The target is the uncharacterized acetyltransferase R151 of Acanthamoeba polyphaga mimivirus.

Target sequence: MSNLSSLKKLMVGFLSRHNFSNRDYFSGETYLRTFDHYTIIDKVYTTKYGICMELNYVFHIILTNHHIPNYLVKCHKKKSNGDFYDLFHLAIIVELDGSKYFIDVGFGEHFIEPVELNHNSITGNIKVIFNQLENTNISTYDISTNNILILRVTDEPLNNIKHIESNYQKFFHSKPEEFPLCRVLFERKFDAKTNQYIPLVPDYQYIKKANY

Starting minibinder sequence: MRRRRPMTAAEQARAAELYRERLERLGRGLPFPPINFSGLSPEVESLVDRFVRIIREFGVDDPDEALASLERQLEAIARR

Co-folded model of the target and the binder:
Amino acid sequence: MSNLSSLKKLMVGFLSRHNFSNRDYFSGETYLRTFDHYTIIDKVYTTKYGICMELNYVFHIILTNHHIPNYLVKCHKKKSNGDFYDLFHLAIIVELDGSKYFIDVGFGEHFIEPVELNHNSITGNIKVIFNQLENTNISTYDISTNNILILRVTDEPLNNIKHIESNYQKFFHSKPEEFPLCRVLFERKFDAKTNQYIPLVPDYQYIKKANY
Amino acid sequence: MRRRRPMTAAEQARAAELYRERLERLGRGLPFPPINFSGLSPEVESLVDRFVRIIREFGVDDPDEALASLERQLEAIARR
């Protein structure tokens, strides 16, 4: 079995056992949790659900235990006005056989297999555009599906768990108008038989507040 | 209305000590003795058991942070 096939099996195995859910944002108890290594592993293993930061952190640890070179990265979603949200999405880059792959087990849709990070590369309906930030050595990848940009990935290892903790606390203290996942309950299960994400609750309309 | 009984200071201290002992043994490469959960509520027993499983599966690179993490969880239970 190839190294990429093994990585895909680990990814599908994790997705099959853990659901995406932002329900903790709507609970009165979520602001008491700290983002530390032991607490987040315990939470995900016990509850079988999480948000991007929780799920991708745990999968990053699983990959590391399987001796698969990987690192956490920040990603940013685009607002309707064209700017990027300040809150970051957490995901994983895996280095495998001289190539880089984007791994996301915490988005709740779109990502069902490793996505090769090359300019103009296509994986299923996902397209990748490489950029390099002017006057820096920092690379970015724009990940799109159906010609819609879904994430801008910054190819820079996020090694400090305190930065994740800061973003985690910011998310749970955000107002509904500040981020889409603060407006509506969004829960998805990955079904390996159909290779699709299945809604666990009916999708809700966004809460109508003045975004802008 | 059903209420959860308050955690005692003795229960809190015992839970932390059971975990600390396993952290010490893990750092020395010694096997884990069976855990005696006497005196712990089911919630606290489950917490200690889960945290012991985590350090066994994933190891520990900072035993002080590992202990502090459990202690924060115990303190959160105590304040409810």

All structures and outcomes here are computed predictions, not experimental measurements.

## Variant 1

Each variant is compared with the reference, the best design so far, initially the starting binder. Its I55 rests against target Y38, and its Q73 hydrogen-bonds to target T39. How is I55F+Q73L expected to change affinity?

Prediction: It probably lowers it sharply. No reliable binding arrangement emerges. Crowding at Y38 or losing the bond to T39 could be responsible, but the effects cannot be separated.

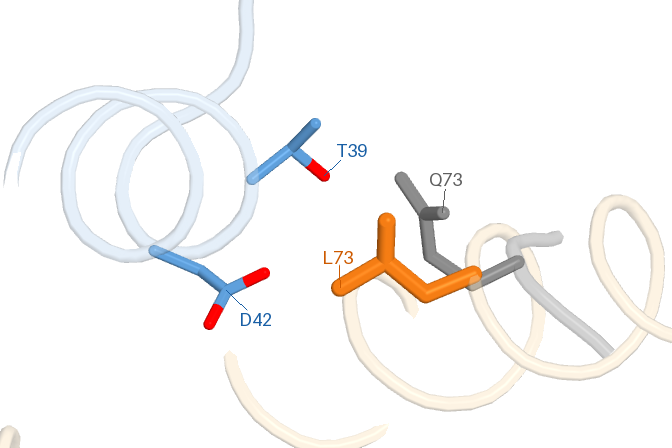
Q73L near target T39 and D42, with the old side chain gray, the new one orange and target residues blue. Throughout, dashed lines are the polar contacts of just the one model drawn; only those that persist from model to model count as bonds in the text.

## Variant 2

Binder A66, in helix 3, lies against target Y38. True or false: A66H would boost predicted affinity.

Prediction: False; affinity falls steeply. The binder can no longer be placed with confidence. Histidine probably needs more room than alanine's spot beside Y38 offers.

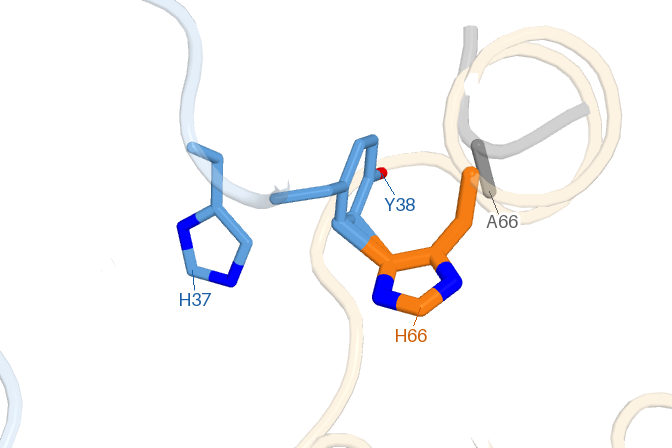
A66H beside target H37 and Y38.

## Variant 3

Binder R50 forms a salt bridge with target D42, while binder S69 hydrogen-bonds to target D36 and T39 and touches Y38. Does R50S+S69H make the modelled binder stickier?

Prediction: No, far less sticky. Its position on the target becomes uncertain. Serine cannot supply the salt bridge and histidine may be too bulky, so either mutation could be at fault.

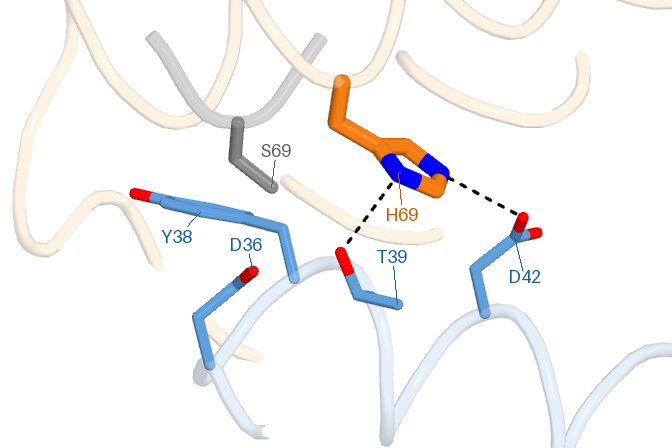
S69H among target D36, Y38, T39 and D42.

## Variant 4

Binder E57, in helix 2, only grazes target Y45 and N65. Would the E57T variant be expected to bind better or worse than the reference?

Prediction: Better, and it becomes the reference. T57 just brushes N65, while binder R72 gains a hydrogen bond to target T34. Removing a negative charge may help against this partly acidic site, though the local contacts offer little explanation.

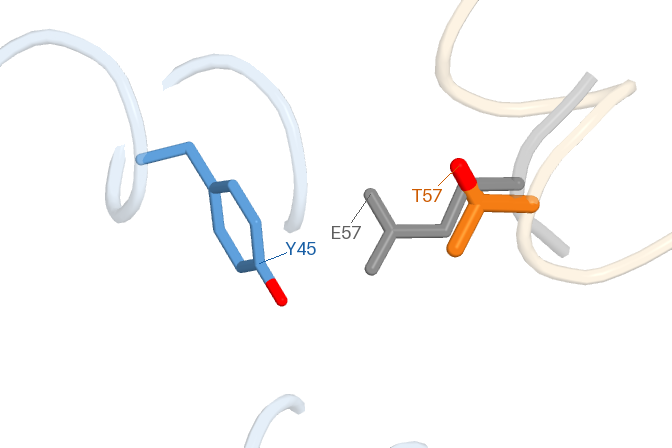
E57T next to target Y45.

## Variant 5

Binder R2, in a loop, has no lasting target contact, and binder Q73, in helix 3, hydrogen-bonds to target T39. How does R2K+Q73N change computed affinity?

Prediction: It probably raises it, and both mutations are carried forward. K2 also lacks a steady contact, and N73 keeps the bond to T39. The shorter amide may hold that bond with less loss of flexibility, but neither mutation is tested alone.

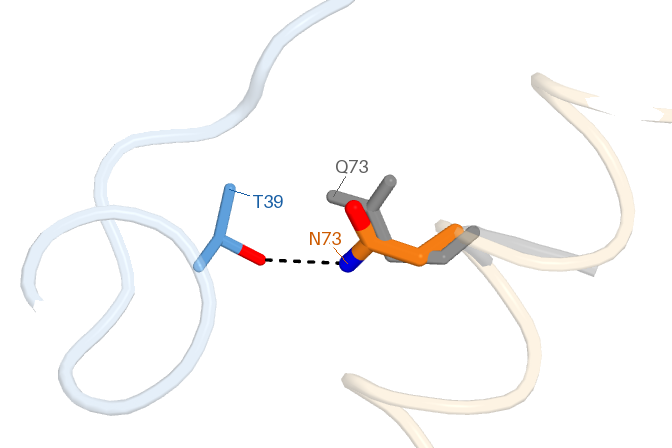
Q73N alongside target T39.

## Variant 6

Binder F51, in helix 2, presses against target Y38 and D42. True or false: F51Y would boost modelled affinity.

Prediction: False; affinity goes down. Y51 keeps both contacts and adds a hydrogen bond to target T39, while binder R72 loses its bond to target T34. The new bond may not repay the cost of taking a hydroxyl out of water.

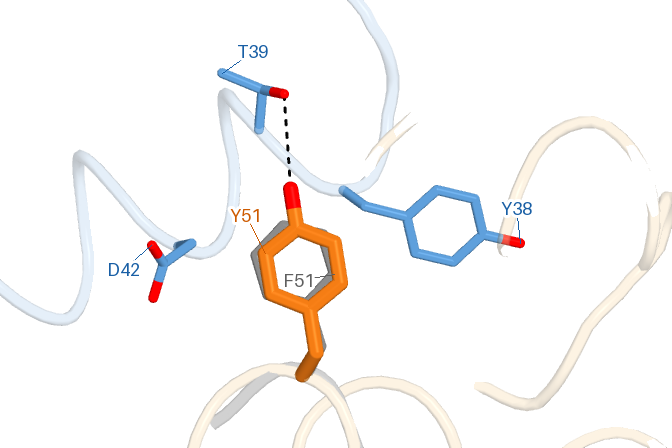
F51Y with target Y38, T39 and D42.

## Variant 7

In the reference, binder R50 pairs with target D42 and hydrogen-bonds to target T46. Binder V60, in the loop between helices 2 and 3, skims target Y38. Is R50F+V60F predicted to make the binder stickier?

Prediction: No, much less sticky. No dependable complex emerges. Phenylalanine cannot replace arginine's polar bonds and may also crowd the loop, so the blame could lie with either position.

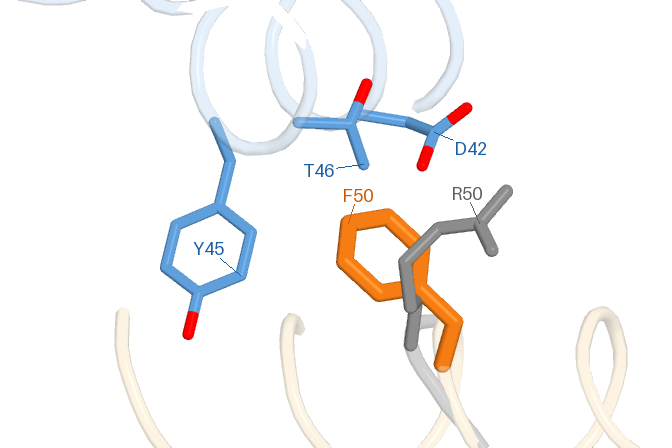
R50F near target D42, Y45 and T46.

## Variant 8

Binder V60 makes only glancing contact with target Y38. Would the V60A variant be predicted to bind better or worse than the reference?

Prediction: Neither; about the same, so the reference stands. A60 settles against Y38 and binder F58 reaches target I62, but binder R72 loses its bond to target T34. These changes may cancel out.

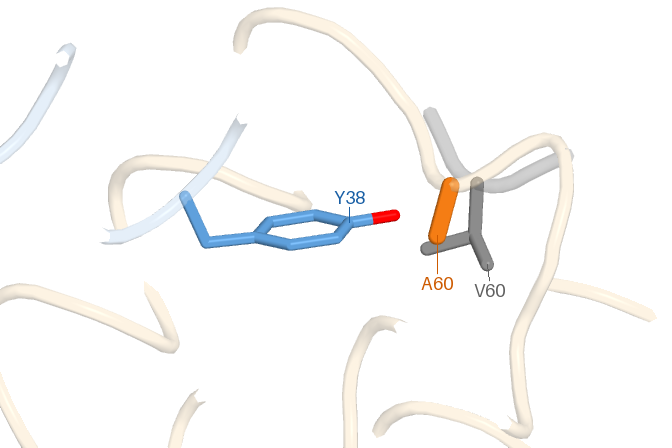
V60A beside target Y38.

## Variant 9

On binder helix 3, E65 sits near the similarly charged target D36. Binder S69 bonds to target D36 and T39 and touches Y38, and binder R72 bonds to target T34 and pairs with D36. How does E65H+S69Y+R72K change predicted affinity?

Prediction: It probably lowers it greatly. The binder shifts: H65 meets Y38, Y69 lies across target Y38, T39 and D42 and hydrogen-bonds to D42, and K72 holds no steady contact. Binder R50 and R53 gain contact with target Y45, but binder F51 loses its packing. The large tyrosine may push the binder out of place, though it is only one of three mutations.

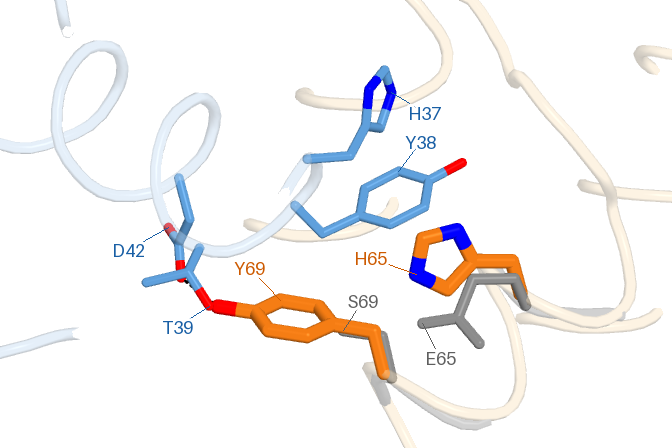
S69Y and E65H near target H37, Y38, T39 and D42, with the old binder overlaid on the new pose.

## Variant 10

Binder N36, in a loop, and D49, in helix 2, have no stable target contacts, while binder V60 grazes target Y38. True or false: N36D+D49E+V60A would boost computed affinity.

Prediction: True, affinity rises slightly, and all three mutations enter the reference. A60 packs against Y38, this time with binder R72 still bonded to target T34. Since V60A alone is about neutral, the other mutations may contribute indirectly, but neither makes a steady contact that explains the gain.

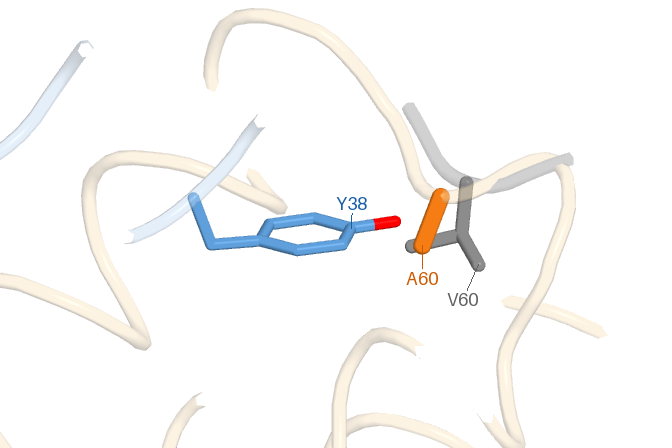
V60A and target Y38.

## Variant 11

Binder F51 touches target Y38 and D42, binder F58 in helix 2 nestles among target I41, Y45, I61 and N65, and binder A60 meets Y38. Does F51N+F58S+A60L make the modelled binder stickier?

Prediction: No, far less sticky. N51 and L60 scarcely reach Y38, and S58 trades the whole patch for a hydrogen bond to target H37. Binder I55 also leaves Y38. Losing two aromatic rings probably strips away much of the hydrophobic packing, although no mutation is isolated.

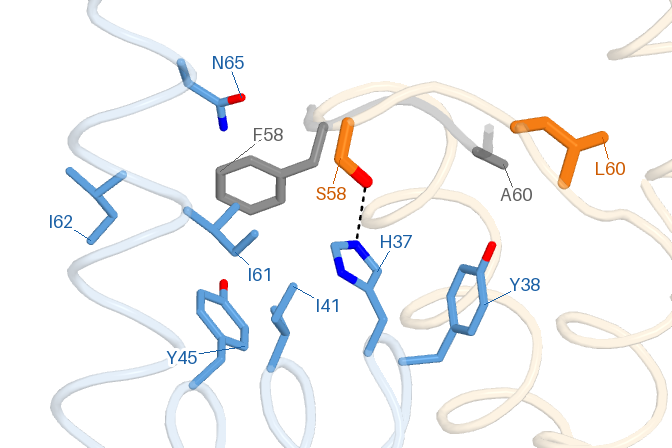
F58S and A60L with target H37, Y38, I41, Y45, I61, I62 and N65.

## Variant 12

Binder A10 in helix 1 and D64 in helix 3 lack steady target contacts, and binder loop residue D62 brushes target Y38. Would the A10E+D62N+D64E variant be expected to bind better or worse than the reference?

Prediction: Neither; about the same, and it is not kept. N62 still brushes Y38, while E10 and E64 remain unengaged. Binder K2 gains a salt bridge to target E29 and binder R50 packs against target T46, without evident benefit. The mutated positions are probably too peripheral to matter much.

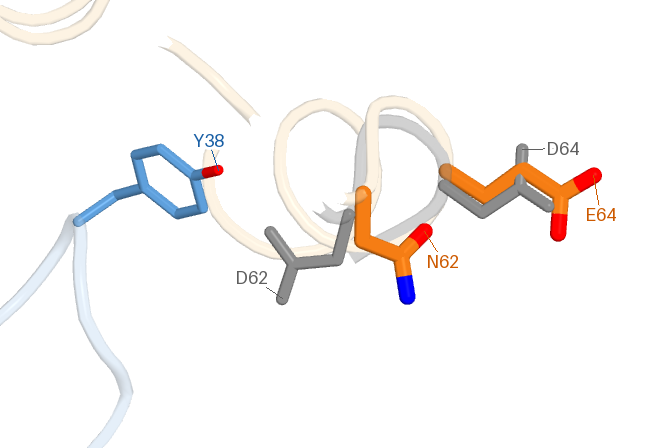
D62N and D64E with target Y38.

## Variant 13

Binder F51 leans on target Y38 and D42, and binder S69 touches Y38 while bonding to target D36 and T39. How is F51N+S69K expected to change affinity?

Prediction: It probably lowers it severely. The binder finds no convincing placement. Lost aromatic packing, a long lysine in serine's small space, or both could explain this.

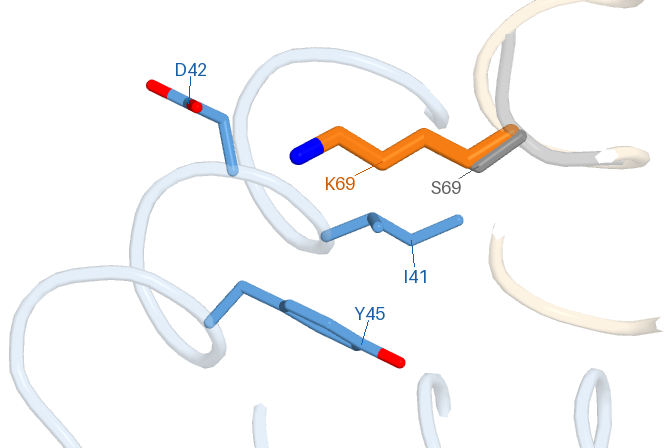
S69K with target I41, D42 and Y45, the old binder overlaid on the new pose.

## Variant 14

Binder S69 sits against target Y38 and hydrogen-bonds to target D36 and T39. True or false: S69I alone would boost predicted affinity.

Prediction: False; affinity drops sharply. I69 touches D36 and Y38 but makes neither hydrogen bond. Binder R53 now engages target Y45, while binder F58 loses Y45 and binder A60 loses Y38. Position 69 appears to need a small polar side chain, consistent with the poor showing of variants carrying histidine, tyrosine or lysine there.

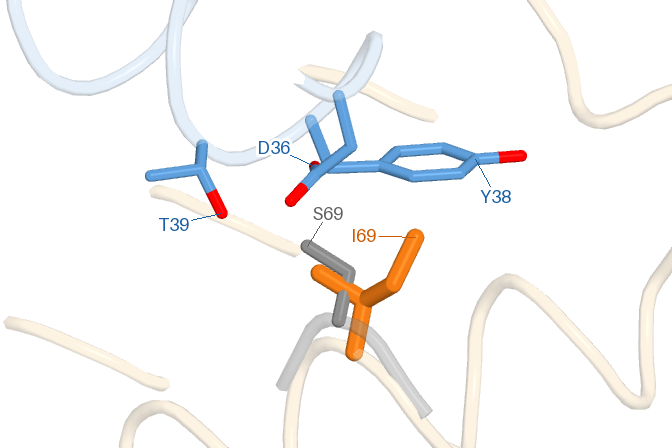
S69I among target D36, Y38 and T39.

## Variant 15

Binder Y19, in helix 1, skims target Y38, binder E65 lies near the negative charge of target D36, and binder N73 bonds to target T39. Is Y19F+E65S+N73A predicted to make the binder stickier?

Prediction: No, much less sticky. F19 and A73 have no lasting target contact, S65 only grazes Y38, and binder I55 and A60 lose their packing against Y38. Losing this packing and the T39 bond may outweigh any relief from charge repulsion, but each mutation's share is unknown.

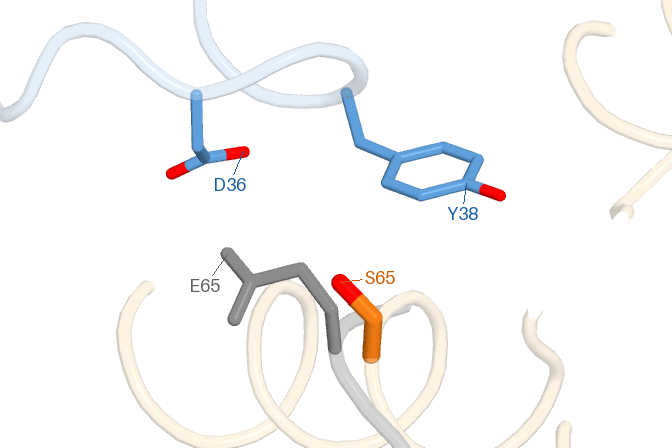
E65S near target D36 and Y38.

## What this target wants

The best design is variant 10, which carries R2K+N36D+D49E+E57T+V60A+Q73N. It has a confidently modelled interface and is predicted to bind far better than the start.

Final sequence: MKRRRPMTAAEQARAAELYRERLERLGRGLPFPPIDFSGLSPEVESLVERFVRIIRTFGADDPDEALASLERNLEAIARR

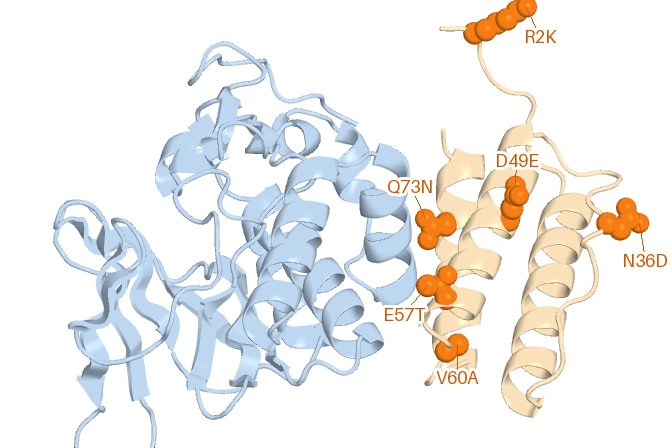
The final complex, with the target pale blue, the binder pale orange and side chains that differ from the start as orange spheres.

The predictions favor a hydrophobic face on binder helix 2: F51 and I55 against target Y38, I54 against target I41 and D42, and F58 on the patch formed by target I41, Y45, I61 and N65. Small binder side chains, A60 and A66, fill in around Y38.

They also favor well-matched polar partners around this core. Binder R50 pairs with target D42 and bonds to T46, binder R72 pairs with target D36 and bonds to T34, and binder S69 links target D36 and T39. An amide at binder position 73 adds another bond to T39.

The clearest changes to avoid, each predicted to weaken binding on its own, are a bulky histidine at 66, a hydrophobic isoleucine at 69 and an added hydroxyl at 51. Combined mutations also argue, less directly, against giving up the two interface arginines, the phenylalanines at 51 and 58, or the amide at 73.